A two-helix minibinder against UPF0102 protein CMH31_01340

The starting design is a 65-residue pair of helices that lies against a mostly helical patch of the bacterial UPF0102 protein CMH31_01340. All structures and all effects on binding described here come from computer prediction, and none has been measured.

Target sequence: MVKTHKQKTYDRGIWAEKYAAGYLVAKGYKILEERYKTQYGEIDLIIQKGNVIAFVEVKSRRSIDEALESITPKMRTRIGNAAQYYLSQNEEAIYCDLRFDVIAIKPPLFLAHLDNAWCLDA

Starting design: NSEEEKRRAPLREQIRRFKNYLKKLEAKLEELKASGESTDEEIESIKRKVRRIERIIARKKRELQ

Modelled complex:
Amino acid sequence: MVKTHKQKTYDRGIWAEKYAAGYLVAKGYKILEERYKTQYGEIDLIIQKGNVIAFVEVKSRRSIDEALESITPKMRTRIGNAAQYYLSQNEEAIYCDLRFDVIAIKPPLFLAHLDNAWCLDA
Amino acid sequence: NSEEEKRRAPLREQIRRFKNYLKKLEAKLEELKASGESTDEEIESIKRKVRRIERIIARKKRELQ
């Protein structure tokens, strides 16, 4: 069966998120949510290590710089809105430090993780 | 009207939830201050979380307007 161009792109995105999740677990993070969707926005991964909760965007890009460039102010606002919704639904998180992270993945196995890539404030 | 209420009702509910959270954080802050066993860093950490929730509430109140 021949996959369409759109299906191949979708399959690579799912692979990138699964690879990122495995990498983060290996670094000692607990995965709280995957593909967290709200009416206000979406977050690829929500992870925790100690008293820090990180909201992670995973990008299939050649470098962390290219991944950062692809995350527009509008996208940051939507991710931030989804994070605030997560707080409204998960009271225990109000006692945690919050962070926004970016992961860039380039096939076959390149991965770069930038923690604290931007602040919650819009 | 019904469309405006669909937009405003969720915002009011979120503000109500965050106001309750703010009360919990403020109570925790007063507990830490009163205990005498708390470090300055522990107190400052809770203060930062209070300010974070205050900013969220203020933003959502502006969105109601």
């Amino acid at each position: 069966m021949v996959k369409t161009h759109k299906q191949k792109t979708y399959d690579r995105g799912i692979w990138a998120e699964k690879y990122a999740a495995g990498y983060l677990v290996a670094k000692g993070y607990k995965i709280l949510e995957e593909r967290y969707k709200t009416q206000y926005g979406e977050i690829d991964l929500i992870i925790q290590k100690g008293n820090v909760i990180a909201f992670v965007e995973v990008k299939s890009r050649r470098s962390i710089d290219e991944a950062l460039e692809s995350i527009t102010p509008k996208m940051r606002t939507r991710i931030g809105n989804a994070a605030q919704y997560y707080l409204s639904q998960n009271e225990e998180a109000i006692y945690c430090d919050l962070r926004f992270d970016v992961i860039a993945i380039k096939p076959p196995l390149f991965l770069a993780h930038l923690d604290n890539a931007w602040c919650l404030d819009a | 009207n019904s469309e405006e209420e669909k937009r405003r009702a969720p915002l009011r509910e979120q503000i109500r939830r965050f106001k309750n959270y703010l009360k919990k954080l403020e109570a925790k802050l007063e507990e830490l201050k009163a205990s005498g066993e708390s470090t300055d860093e522990e107190i400052e950490s809770i203060k930062r979380k209070v300010r974070r929730i205050e900013r969220i509430i203020a933003r959502k109140k502006r969105e109601l307007q």

On the binder's first helix, Gln14 hydrogen bonds to target Tyr40, while Arg17, Phe18 and Tyr21 gather around target Ser88. Binder Lys24 forms a salt bridge with target Glu91, and binder Leu25 rests against target Ile94 and Tyr95. On the second helix, Lys49 pairs with target Asp97, Arg52 hydrogen bonds to the target backbone at Ile94 and Cys96, and Ile56, Arg59 and Lys60 reach the target's Asn81 and Gln84 between them. Each variant carries substitutions in the binder and is compared with the reference, the best design up to that point.

F18N+K28A is predicted to be very harmful. Binder Phe18 lies against target Leu87 and Ser88 in the reference, whereas Lys28 has no steady partner. The variant cannot be placed reliably on the target. Losing the aromatic ring may matter, but its effect cannot be separated from that of K28A.

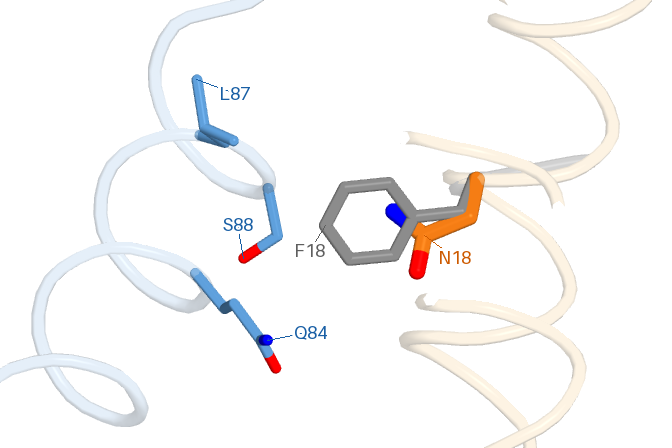
F18N is overlaid on the reference pose near target Gln84, Leu87 and Ser88, with the old side chain gray, the new one orange and the target's residues blue. Each close-up shows one of several predicted models, with close polar atoms joined by dashes; the discussion ignores those that don't recur across predictions.

R52A+R59M is computed to be unfavorable. Alanine cannot reproduce the hydrogen bonds from Arg52 to the target backbone, and methionine gives up the one from Arg59 to target Asn81. The binder adopts a different pose, in which Ala52 touches target Leu120 and bonds through its backbone to target Gln84, while Met59 only grazes target Tyr85 and Ser88. The two arginines may help hold the second helix in register.

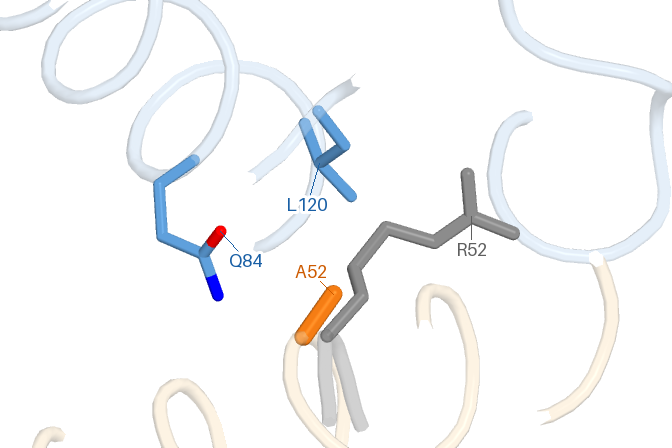
R52A is shown near target Gln84 and Leu120, with the old binder overlaid on the new pose.

Q14L+R17I is predicted to be strongly harmful. Aliphatic side chains replace two polar ones, so neither the hydrogen bond from Gln14 to target Tyr40 nor the one from Arg17 to the backbone of target Ser88 can form. No dependable binding mode emerges, and either substitution could be responsible.

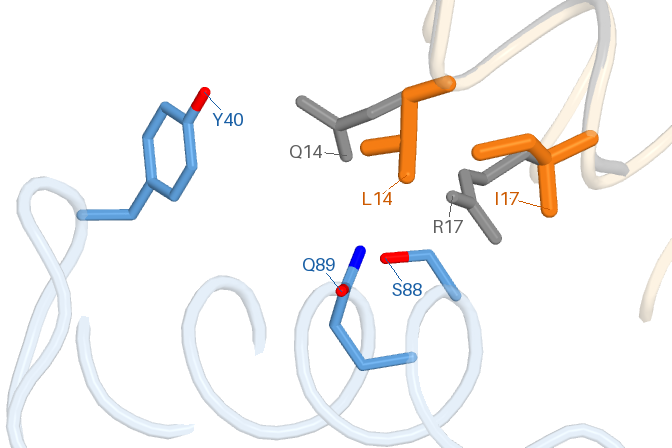
Q14L and R17I are overlaid on the reference pose beside target Tyr40, Ser88 and Gln89.

N1M+K28A is computed to be highly unfavorable. Neither binder residue contacts the target steadily in the reference, yet the variant has no well-defined pose. The contacts do not explain this, although K28A has now appeared in two variants that lose their placement.

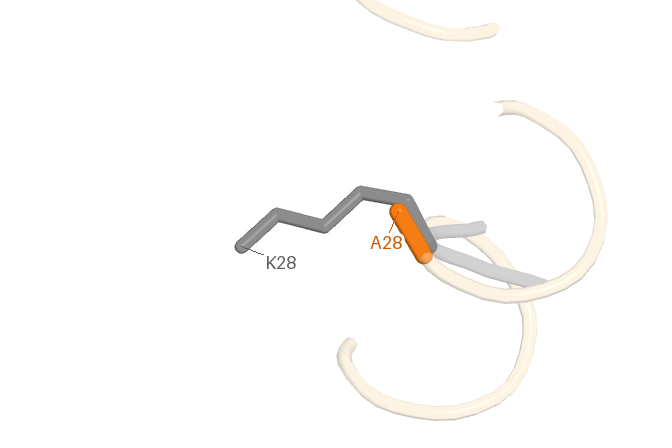
K28A is overlaid on the reference pose, with no target residue close enough to be drawn.

The pair R17I+S38A is predicted to be very harmful, and its position on the target is uncertain. Ser38 sits in the binder's connecting loop without a steady target contact, so suspicion falls on the loss of Arg17. Isoleucine is short and branched, and it cannot donate a side-chain hydrogen bond to the backbone of target Ser88.

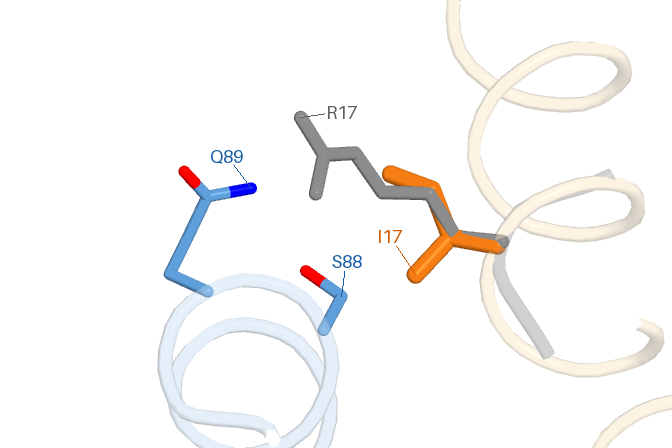
R17I is overlaid on the reference pose next to target Ser88 and Gln89.

With Y21H+R55M, the change is computed to be unfavorable. Tyr21 spans target Ser88, Glu91 and Ile94 and hydrogen bonds to the Ser88 backbone. The smaller histidine bonds to target Glu91 and Tyr95 instead, and the pose shifts. Met55 brushes target Gln84, where Arg55 has no steady contact. New polar links form, including a salt bridge from binder Arg17 to target Glu91, but binder Gln14 loses target Tyr40 and binder Phe18 moves from target Leu87 to Ile94. The new links apparently do not make up for the displaced fit.

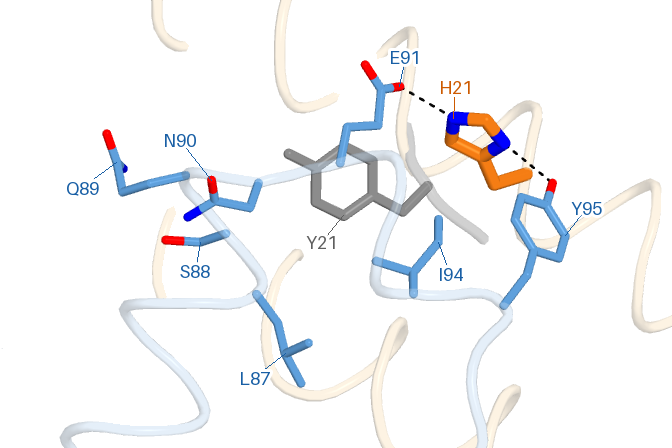
Y21H is shown among target residues including Ser88, Glu91, Ile94 and Tyr95.

R17Q+K24R is predicted to be severely harmful. Glutamine is polar but shorter than Arg17 and uncharged, while arginine keeps the positive charge that Lys24 offers to target Glu91. Both changes look mild, yet no trustworthy pose results. Polarity alone may not be enough at binder position 17, though K24R could also contribute.

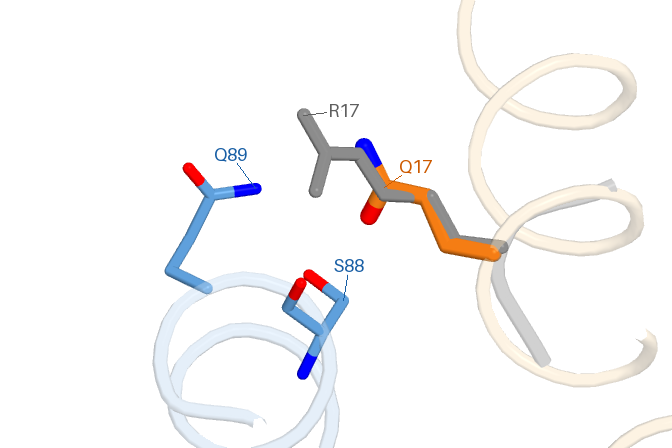
R17Q is overlaid on the reference pose near target Ser88 and Gln89.

Q14L+I53F is computed to be favorable. Ile53, on the binder's second helix, makes no steady contact, but the larger phenylalanine reaches target Leu87 and Ile94. Leu14 gives up the hydrogen bond to target Tyr40 and only skims target Ser88. Binder Phe18 moves from target Leu87 toward Gln84, binder Tyr21 gains contact with Leu87 and a hydrogen bond to its backbone, and binder Arg59 releases target Asn81. Covering the two hydrophobic target residues with a ring is a plausible source of the gain, although no variant isolates it. Both substitutions are carried forward in the new reference.

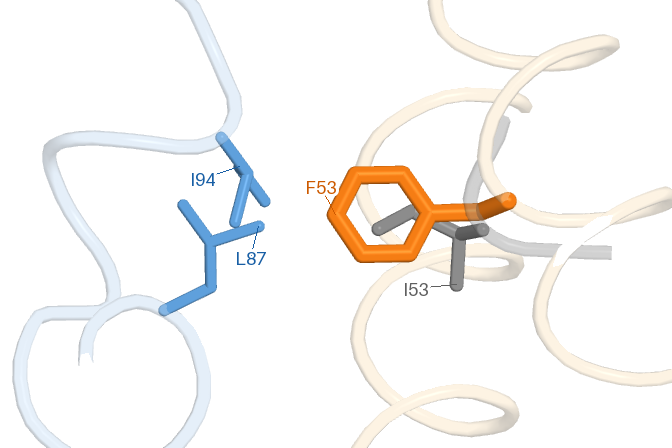
I53F is shown with target Leu87 and Ile94.

P10L+R52A is predicted to be harmful. Pro10 hardly reaches target Tyr40, whereas leucine lies against both Tyr40 and Tyr85. At binder position 52, however, alanine again gives up the hydrogen bonds to the target backbone, along with contacts to target Leu98 and Leu120, and touches only Asp121. Binder Lys49 picks up a bond to the backbone of target Cys96, but binder Phe53 loses target Leu87. Alanine may simply be too small for this site.

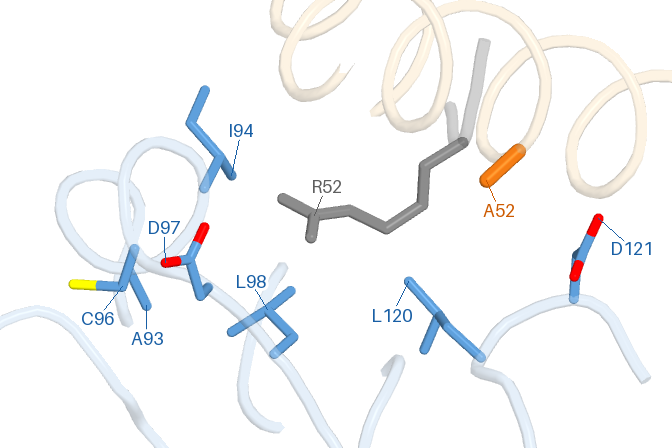
R52A is shown with target residues including Ile94, Cys96, Leu98, Leu120 and Asp121.

P10L+I46M is predicted to be harmless, with no clear gain. Leu10 again settles against target Tyr40, and Met46 makes a glancing contact with target Tyr95 that Ile46 lacks. Meanwhile binder Phe53 loses target Leu87 and binder Lys60 loses a hydrogen bond to target Asn81. The gains and losses may cancel, and the reference stays as it is.

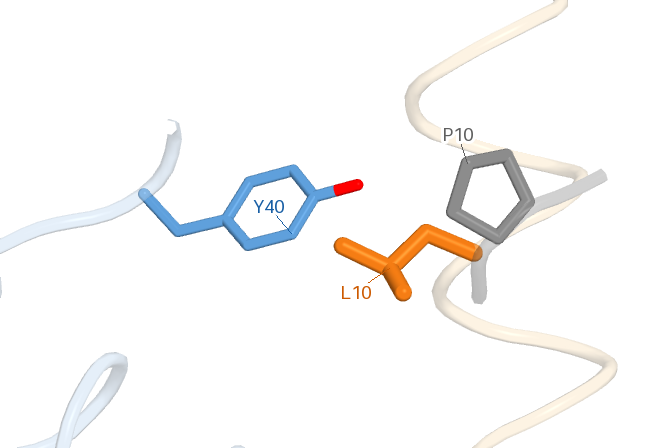
P10L is shown beside target Tyr40.

P10L+F18N is computed to be favorable. Leu10 rests on target Tyr40, and Asn18 replaces the contact of Phe18 with target Gln84 and Ser88 by a hydrogen bond to Gln84. Binder Leu14 now meets Gln84 as well, and binder Lys24 reaches target Ile94, while binder Arg17 and Tyr21 lose backbone hydrogen bonds to target Ser88 and Leu87, respectively. F18N also appears in the earlier variant with K28A, so its value may depend on context. One reading is that, with Phe53 covering target Leu87, position 18 is free to offer an amide to the amide of Gln84. This variant becomes the reference, with both substitutions kept.

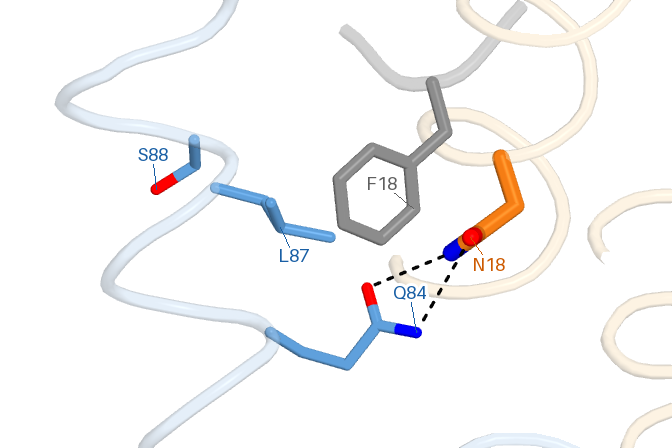
F18N is shown with target Gln84, Leu87 and Ser88.

L25V+K49M is predicted to be very harmful. Leu25 covers target Ile94 and Tyr95, and Lys49 runs along target Tyr95 and Cys96 to a salt bridge with Asp97. Valine shortens the first side chain and methionine removes the charge of the second. The variant has no reliable pose, perhaps because both helices lose support around Tyr95 at once.

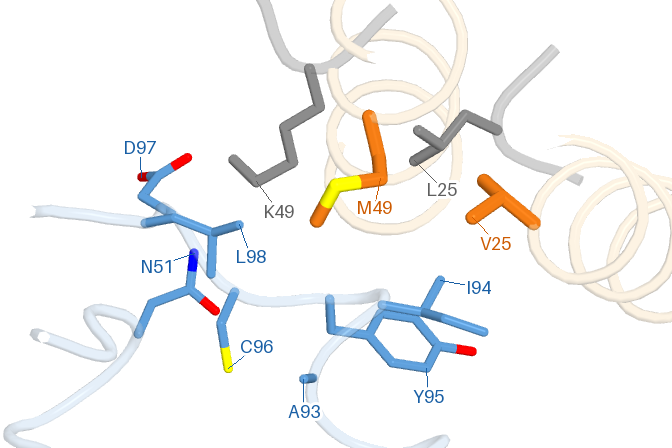
L25V and K49M are shown near target Ile94, Tyr95, Cys96 and Asp97.

For N18A+R52Q, the effect is computed to be strongly unfavorable. Alanine cannot keep the hydrogen bond from Asn18 to target Gln84, and glutamine has less reach than Arg52 toward the target backbone and Leu98. The binder's placement becomes uncertain, and the two losses cannot be told apart.

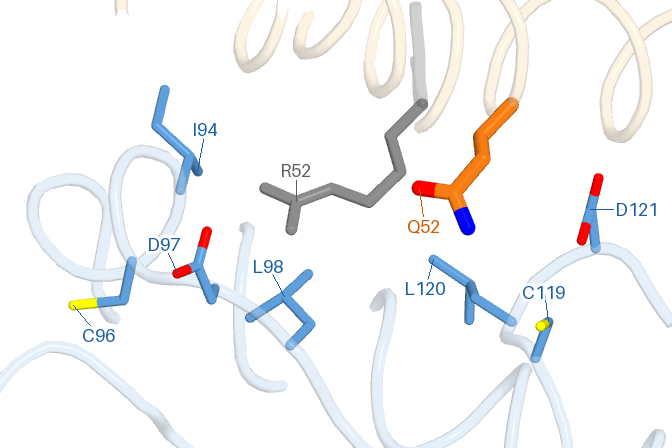
R52Q is shown with target residues including Ile94, Cys96 and Leu98.

L10E+R52M is computed to be roughly neutral. Glu10 keeps only a faint contact with target Tyr40. Met52 lacks the arginine's hydrogen bonds to the target backbone, but lies against target Leu120 and Asp121. Those bonds therefore seem dispensable when a long, flexible side chain finds other surface to cover. Neither substitution is carried forward.

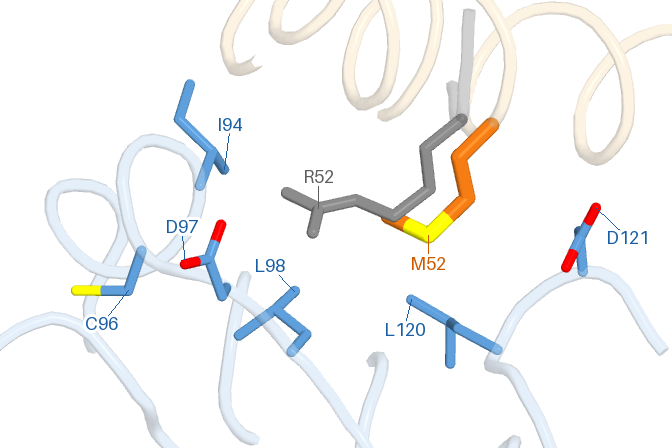
R52M is shown among target residues including Leu98, Leu120 and Asp121.

N18L+F53I is predicted to be highly harmful. Leucine is similar in size to Asn18 but cannot hydrogen bond to target Gln84 through its side chain, and the return to Ile53 removes the ring from target Leu87 and Ile94. No convincing pose remains. With no aromatic residue at either binder position, that hydrophobic patch may be poorly covered.

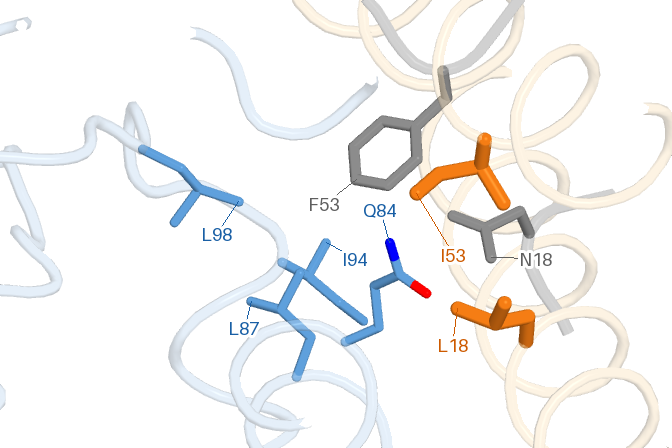
N18L and F53I are shown near target Gln84, Leu87, Ile94 and Leu98.

L10P+R17I is computed to be very unfavorable. Pro10 still touches target Tyr40 and Ile17 still touches target Ser88, but their neighbors rearrange. Binder Leu14 leaves target Gln84 for Tyr40 and Asn81, binder Tyr21 loses target Glu91 and bonds to the Gln84 backbone, and binder Lys49 loses target Cys96. The contacts at the substituted positions do not account for so large a drop, though it matches the other variants that replace Arg17.

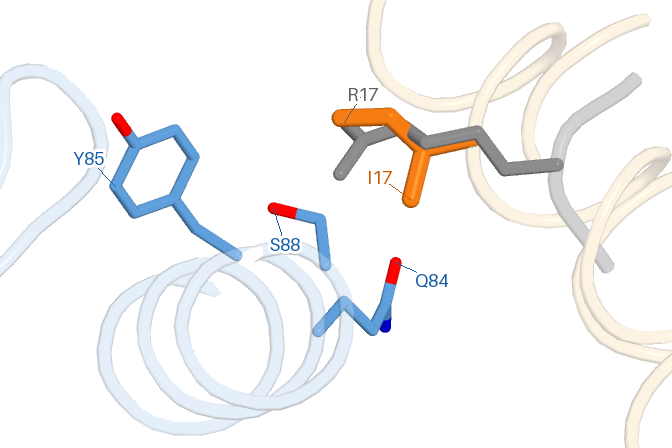
R17I is shown with target Gln84, Tyr85 and Ser88.

Y21H+K49Y is predicted to be strongly harmful. Tyr21 bridges target Leu87, Glu91 and Ile94 and hydrogen bonds to the backbone of Ser88, a span that histidine probably cannot match. Tyrosine at binder position 49 cannot form the salt bridge to target Asp97. The variant is not placed with any confidence.

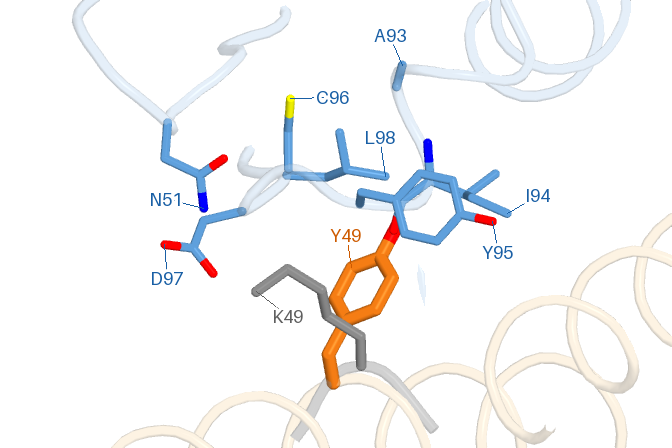
K49Y is overlaid on the reference pose near target Tyr95, Cys96 and Asp97.

The best design overall is P10L+Q14L+F18N+I53F. Its modelled interface is confident, and it is predicted to bind far better than the starting design.

Final design: NSEEEKRRALLRELIRRNKNYLKKLEAKLEELKASGESTDEEIESIKRKVRRFERIIARKKRELQ

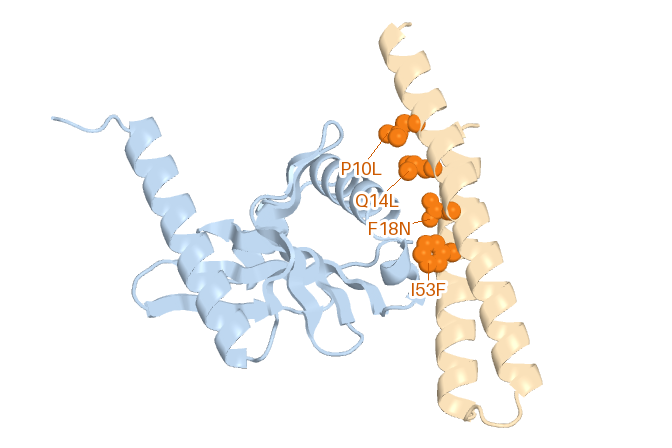
The whole final complex is shown with the target pale blue, the binder pale orange and the side chains that differ from the start as orange spheres.

The predictions favor a binder that covers the target's hydrophobic Leu87, Ile94 and Tyr95, using aromatic residues at positions 21 and 53 and leucine at 25. Around this core they favor Asn18 as a hydrogen-bond partner for target Gln84 when Phe53 is present, Arg17 beside target Ser88, and positive charges facing the target's acids: Lys24 for Glu91, Lys49 for Asp97 and Arg55 for Asp121. Binder position 52 appears to need a long side chain, either arginine or methionine. Leucines at 10 and 14 lie against target Tyr40 and Gln84, though position 10 also tolerates glutamate alongside Met52.

The predictions argue against replacing binder Arg17, shrinking Tyr21 to histidine, removing the charge of Lys49, or putting alanine at 52. Alanine is also suspect in place of Lys28, which touches target Tyr95 in the final design. Because every variant changes two positions, these preferences are inferences, firmest where the same position gives a similar result with different partners.